Substitutions in a minibinder against a HEAT repeat protein

The target was a HEAT repeat domain-containing protein from Gammaproteobacteria: MNAQEFAEVVELLKSKDAMTYEDGYFSLLGNVDRYLAELVALMQAEAEPSMRGKYIELLGDCSTKEVIPILEAELSSSHREVRFWAYSQLAHNDHPEAKEISRKYKEDNPNEDWY

The starting binder had 71 residues: SMSKAELHEKFGEVSAKVRQKVHAYNAIADQIKETSDGAKLAELEAQKAEAKKEYRAAQDELLEVVDLLLA

The binder laid two helices across a largely helical site. At one end, target F84, W85, S88 and H92 met binder H8, F11 and V66, with target W114 and Y115 nearby. At the other, target F26 offered an aromatic surface beside the acidic E22 and D23. All structures and binding effects described here were predicted by computation, and none was measured. Each variant was built on the best design so far, called the parent sequence. Below, residues belong to the binder unless marked as the target's.

Q59->W raised predicted affinity. On helix 2, glutamine had rested against target F26. Tryptophan kept that contact, reached target Y25 and hydrogen-bonded to target E22, so its broad ring probably covered this patch more fully. This variant became the parent sequence.

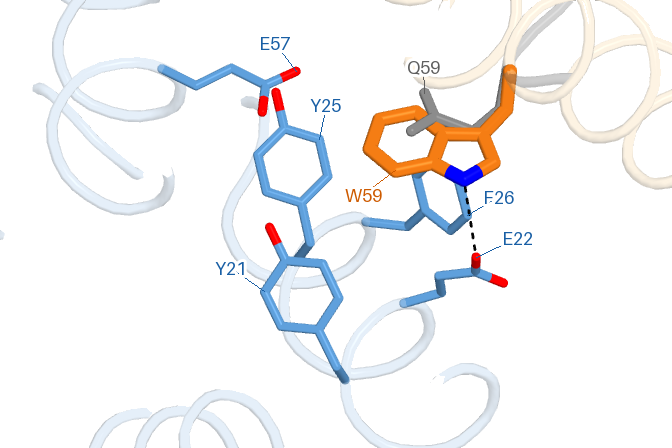
Q59->W near target E22, Y25 and F26, with the old side chain gray, the new one orange and target residues blue. Here and below, any dashes link polar atoms that lie close in one sampled model; the text follows the consensus of the predictions, so the two can differ.

With V22->G + W59->Q, the modelled interface improved. Position 59 gave up its aromatic contacts, and glycine on helix 1 only grazed target F26 and L29, where valine had packed. However, neighboring H23 now met target L29 and bonded to the backbone of target G30. Since glutamine was restored, G22 alone distinguished this design from the start; removing bulk may have let the helix settle closer. Both substitutions were carried forward.

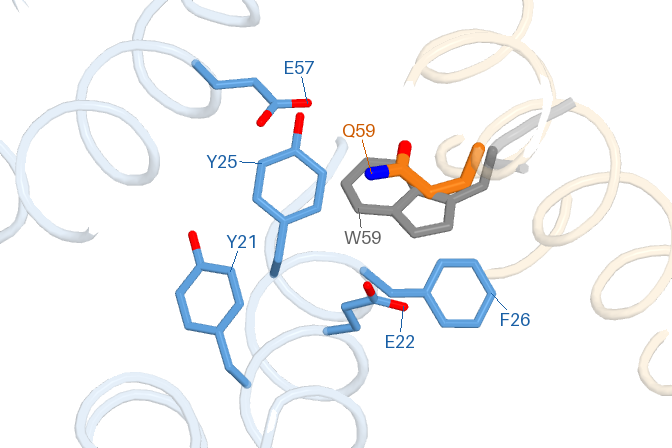
W59->Q near target E22, Y25, F26 and E57.

K52->L left predicted affinity about the same. Lysine and leucine both lay against target F26, suggesting that either hydrocarbon chain could supply this helix 2 contact. The parent sequence was kept.

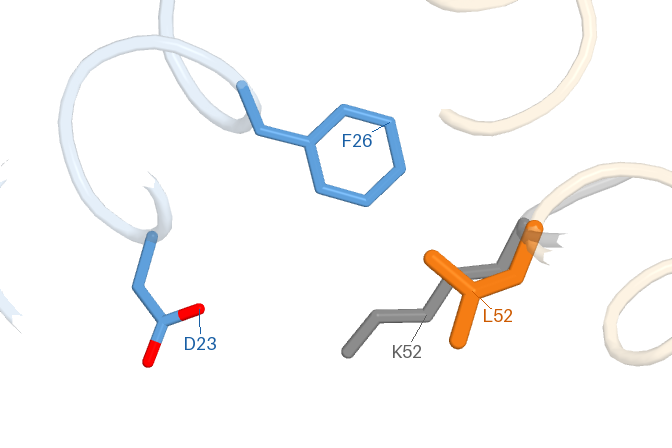
K52->L beside target D23 and F26.

A39->E made no appreciable difference to the modelled interaction and was not retained. Neither residue at this helix 2 position had a steady contact with the target, so the added charge had no evident partner.

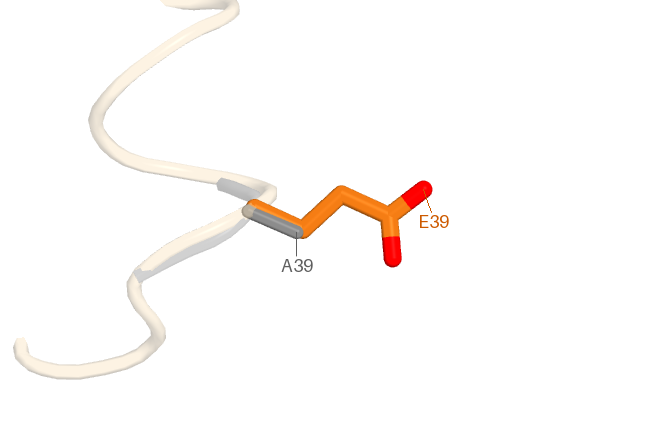
A39->E, with no target residue close enough to be drawn.

After V66->A, the modelled interaction got weaker. Alanine, near the end of helix 2, still touched target F84 and W85, but its lone methyl group presumably filled the space against those rings less well than branched valine.

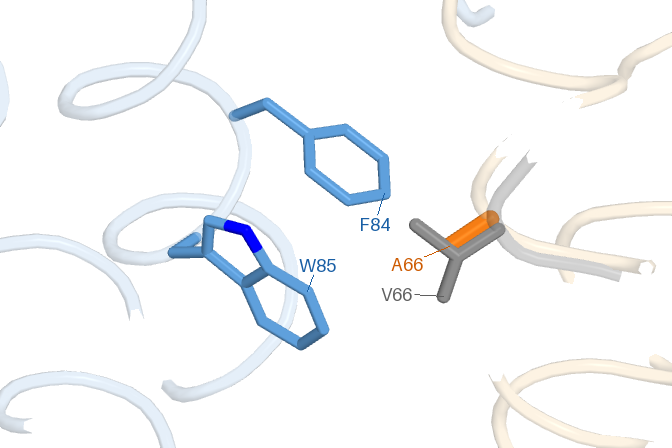
V66->A beside target F84 and W85.

Y25->V + N26->Y + L69->G gave far lower predicted affinity, and the binder could not be placed reliably. In the parent sequence, Y25 had met target F26, L69 had met target F84, and N26 had hydrogen-bonded to the target backbone at F26, S27 and L29. Both ends of the interface changed together, so no single substitution could be blamed.

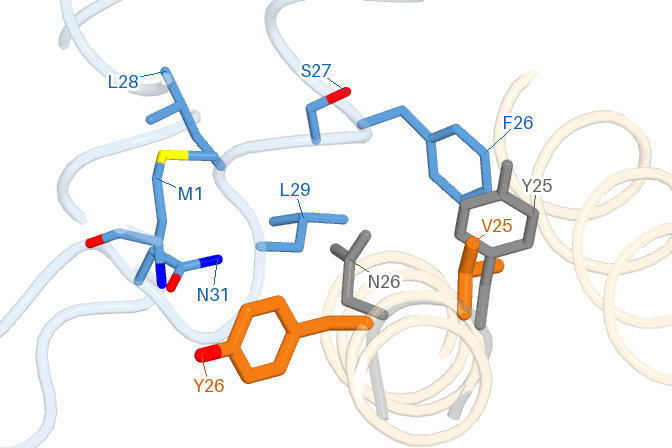
N26->Y + Y25->V near target F26, S27 and L29, with the variant laid onto the earlier design's pose.

With F11->W + G22->L + Y25->V, the modelled interface deteriorated sharply, leaving no dependable binding arrangement. F11 on helix 1 had nestled among target F84, W85, S88 and H92. Extra bulk there or at position 22 may have caused crowding, while valine offered less surface for target F26, but these effects were not separated.

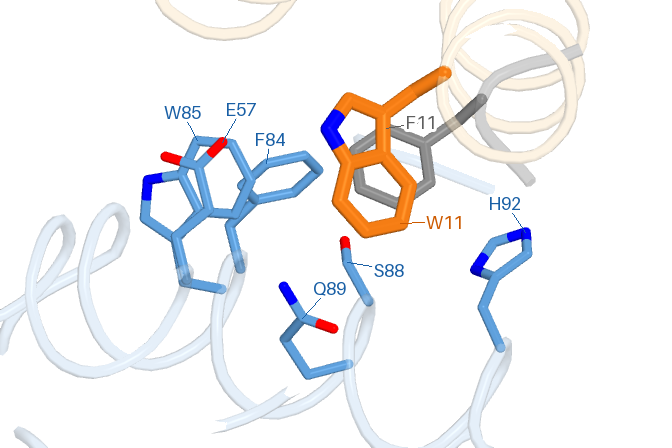
F11->W among target F84, W85, S88 and H92.

Predicted affinity was lower for Y25->I + K52->R. Both positions still touched target F26, and arginine added a salt bridge to target D23, while H23 lost contacts with target G30 and D61. Isoleucine, branched close to the backbone, may have fitted poorly, although arginine could equally have been responsible.

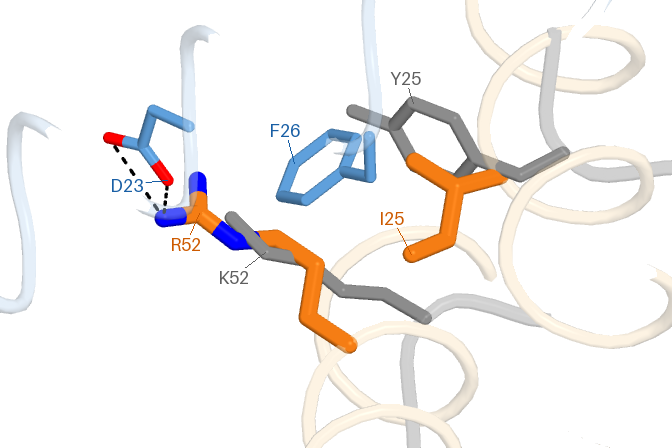
Y25->I + K52->R near target D23 and F26.

F11->Y + V66->A left the modelled interface about as good as before, and the parent sequence stayed. Both positions lost target F84 but kept target W85, and tyrosine added a hydrogen bond to target Q89. Because V66->A alone had been unfavorable, tyrosine appeared to compensate, perhaps through its hydroxyl group.

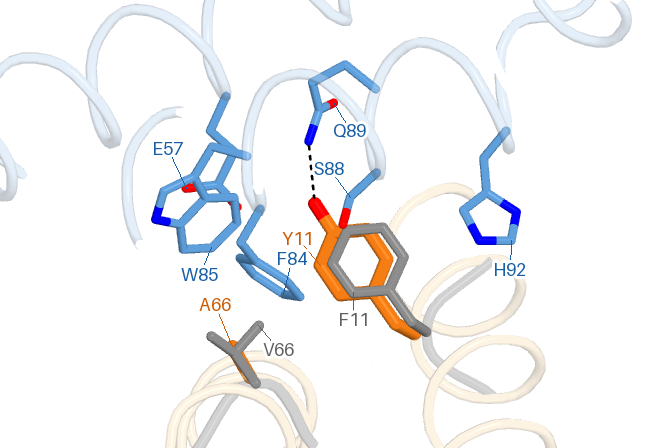
F11->Y + V66->A near target F84, W85, Q89 and H92.

For Y25->L, predicted affinity was essentially unchanged. Leucine took over the packing against target F26, suggesting that this helix 1 position did not require a ring. H23 lost the same contacts as in the isoleucine variant, so that loss alone was an unlikely explanation for the earlier decline. Y25 was kept.

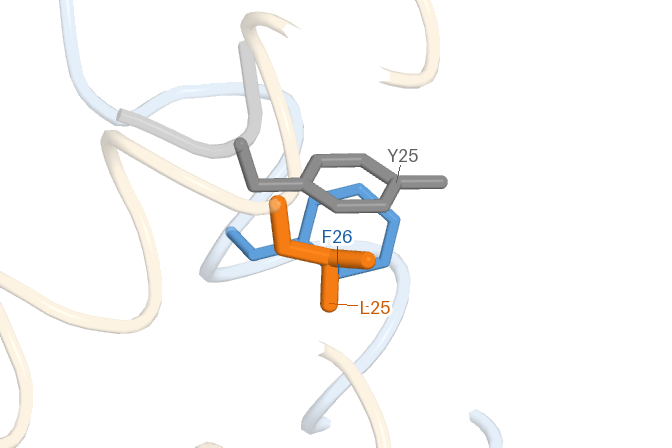
Y25->L beside target F26.

H8->K weakened the modelled interaction. Histidine on helix 1 had packed against target Y87 and S88 and hydrogen-bonded to target S88 and H92. Lysine only leaned on target Y115, and K4 lost its packing with target W114. The long, flexible amine side chain apparently could not reproduce the geometry of histidine's bonds.

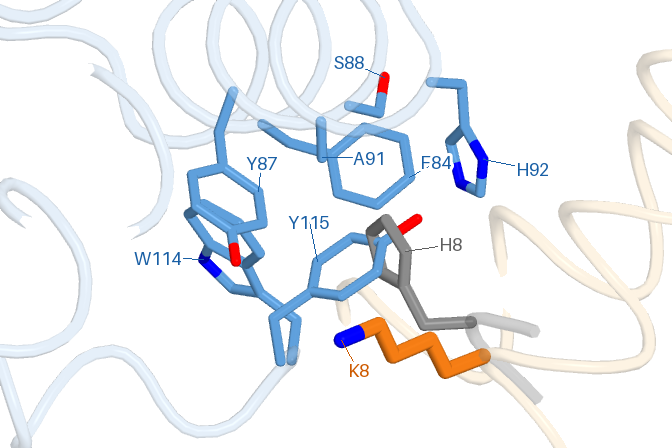
H8->K near target Y87, S88, H92 and Y115.

The modelled interface deteriorated with N26->Q + R56->K. Glutamine kept the bond to the backbone of target S27 but lost those to target F26 and L29, as though one extra methylene had misplaced the amide. On helix 2, position 56 switched its salt bridge from target D23 to E22. Either change could have contributed.

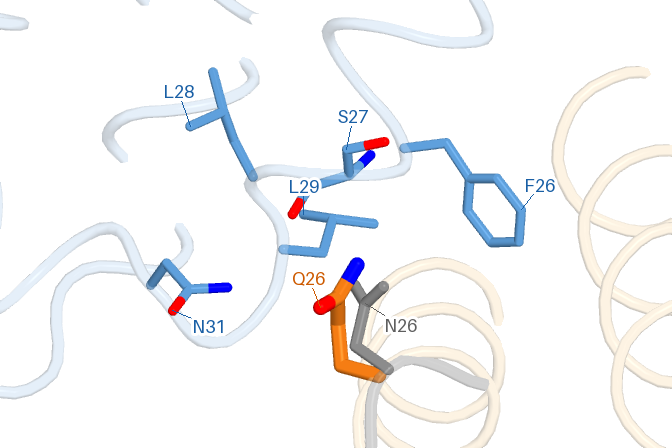
N26->Q near target F26, S27 and L29.

R56->N had little effect on predicted affinity and was not adopted. The salt bridge to target D23 disappeared, asparagine found no steady partner, and N26 lost touch with target S27. That bridge therefore seemed dispensable, as ion pairs often are when water competes for the charges.

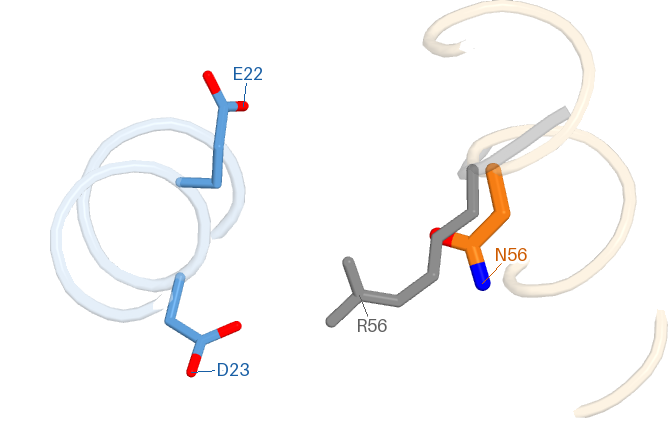
R56->N near target E22 and D23.

With Y55->R + V66->A + L70->A, the modelled interaction got much weaker. Position 55 kept target F26 but exchanged packing against target L29 for a salt bridge to target D23. Farther along helix 2, both alanines lost the target's aromatic patch, and position 70 lost its backbone hydrogen bond to target R80. Reduced hydrophobic packing was a plausible cause, though arginine's share was unknown.

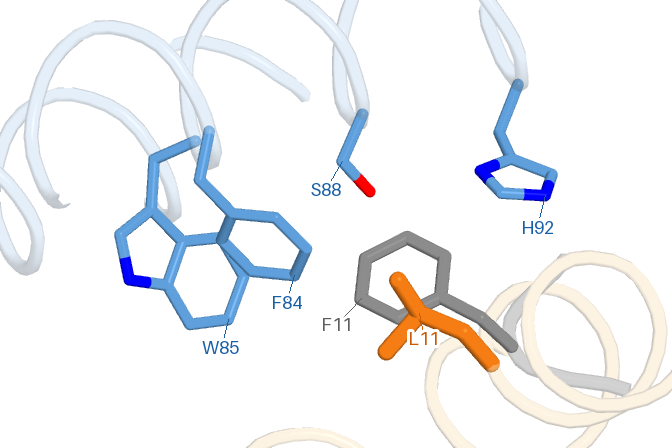
F11->L, from a separate variant described below, near target F84, W85, S88 and H92.

F11->L + K52->R lowered predicted affinity. Leucine retained only target H92 among phenylalanine's partners, and nearby H8 lost its side-chain bonds to target S88 and H92. Arginine gained target M19 and salt bridges to target E22 and D23. Those additions possibly failed to repay the lost aromatic packing, but K52->R was never tested alone.

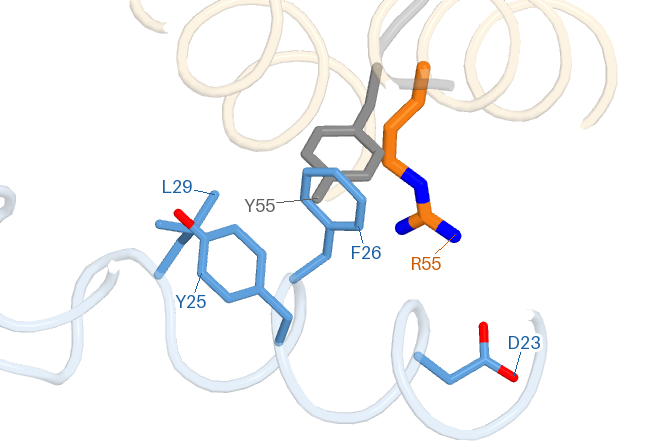
Y55->R, from the triple substitution above, near target D23, F26 and L29.

N26->E made predicted affinity far lower. Asparagine's bonds to the target backbone vanished, glutamate merely brushed target L29, and K33 lost its salt bridge to target E5. An amide can donate hydrogen bonds to backbone carbonyls, whereas a charged carboxylate cannot, which probably explained much of the damage.

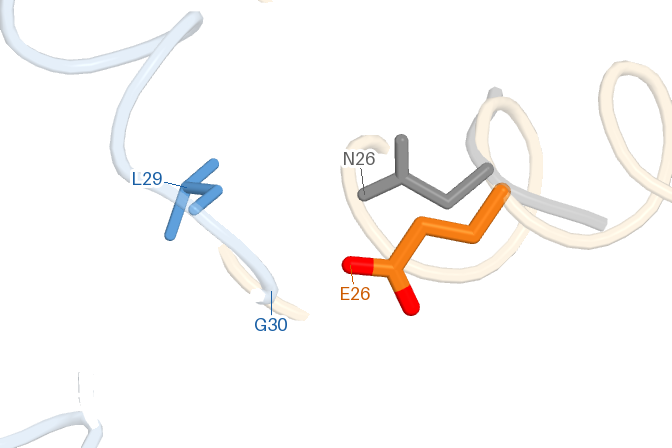
N26->E near target L29 and G30, with the old binder laid onto the new pose.

H8->Q + H23->R + Y55->V strengthened the modelled interaction. Unlike lysine, glutamine at position 8 preserved the bonds to target S88 and H92, and it also bonded to the backbone of target W114. Arginine stayed against target G30 and replaced histidine's hydrogen bond to target D61 with a salt bridge. Valine kept target F26 while releasing target L29. The polar gains may have helped, but none was isolated, and all three substitutions entered the parent sequence.

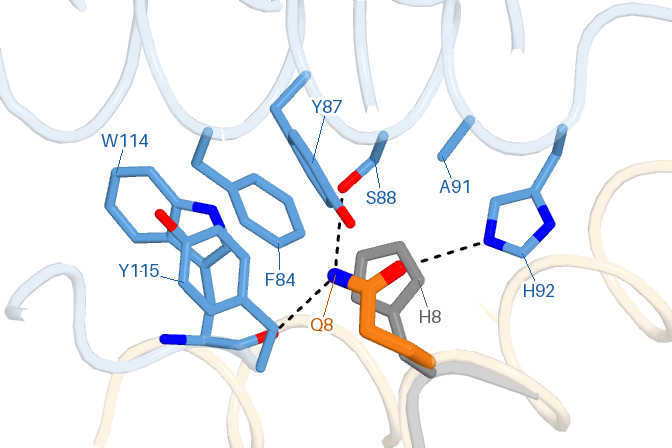
H8->Q near target S88, H92, W114 and Y115.

After F11->G + K52->Y + L70->V, the modelled interface deteriorated severely, and the binder's placement became uncertain. Glycine removed the ring that had met target F84 and W85, tyrosine removed the charge paired with target D23, and valine shortened a side chain that had reached target R80 and F84. Losing F11 was a reasonable suspect, but not a demonstrated cause.

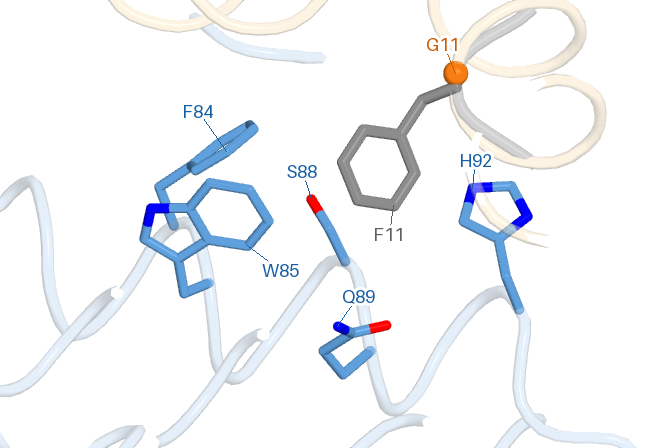
F11->G near target F84, W85, S88 and H92, with the variant laid onto the earlier design's pose.

The best design carried H8->Q + V22->G + H23->R + Y55->V, with a confidently modelled interface and far higher predicted affinity than the start: SMSKAELQEKFGEVSAKVRQKGRAYNAIADQIKETSDGAKLAELEAQKAEAKKEVRAAQDELLEVVDLLLA

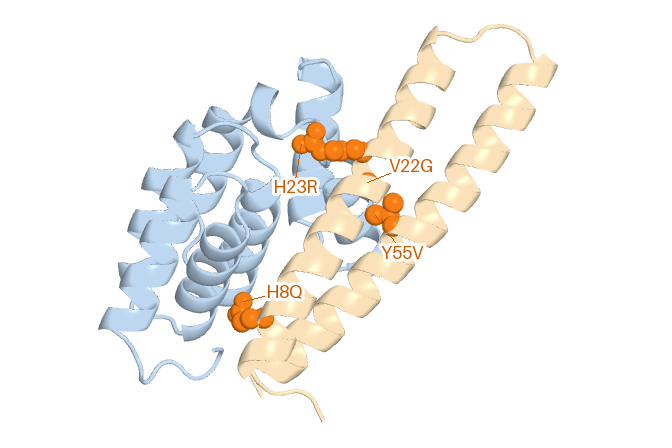
The whole final complex, with the target pale blue, the binder pale orange and side chains that differ from the start as orange spheres.

Overall, the predictions favored hydrophobic cover for target F84 and W85, supplied by phenylalanine or tyrosine at position 11 together with V66, L69 and L70. They also favored well-placed hydrogen bonds: histidine or glutamine at position 8 for target S88 and H92, and especially asparagine at position 26 for the target backbone. Near target F26, they preferred glycine at position 22 and accepted tyrosine or leucine at position 25, while R23 suited the acidic target D61. They argued against lysine at position 8, glutamate at position 26, and trimming the hydrophobic side chains around target F84 and W85 without compensation. Extra salt bridges to target E22 and D23 were no dependable route to higher predicted affinity.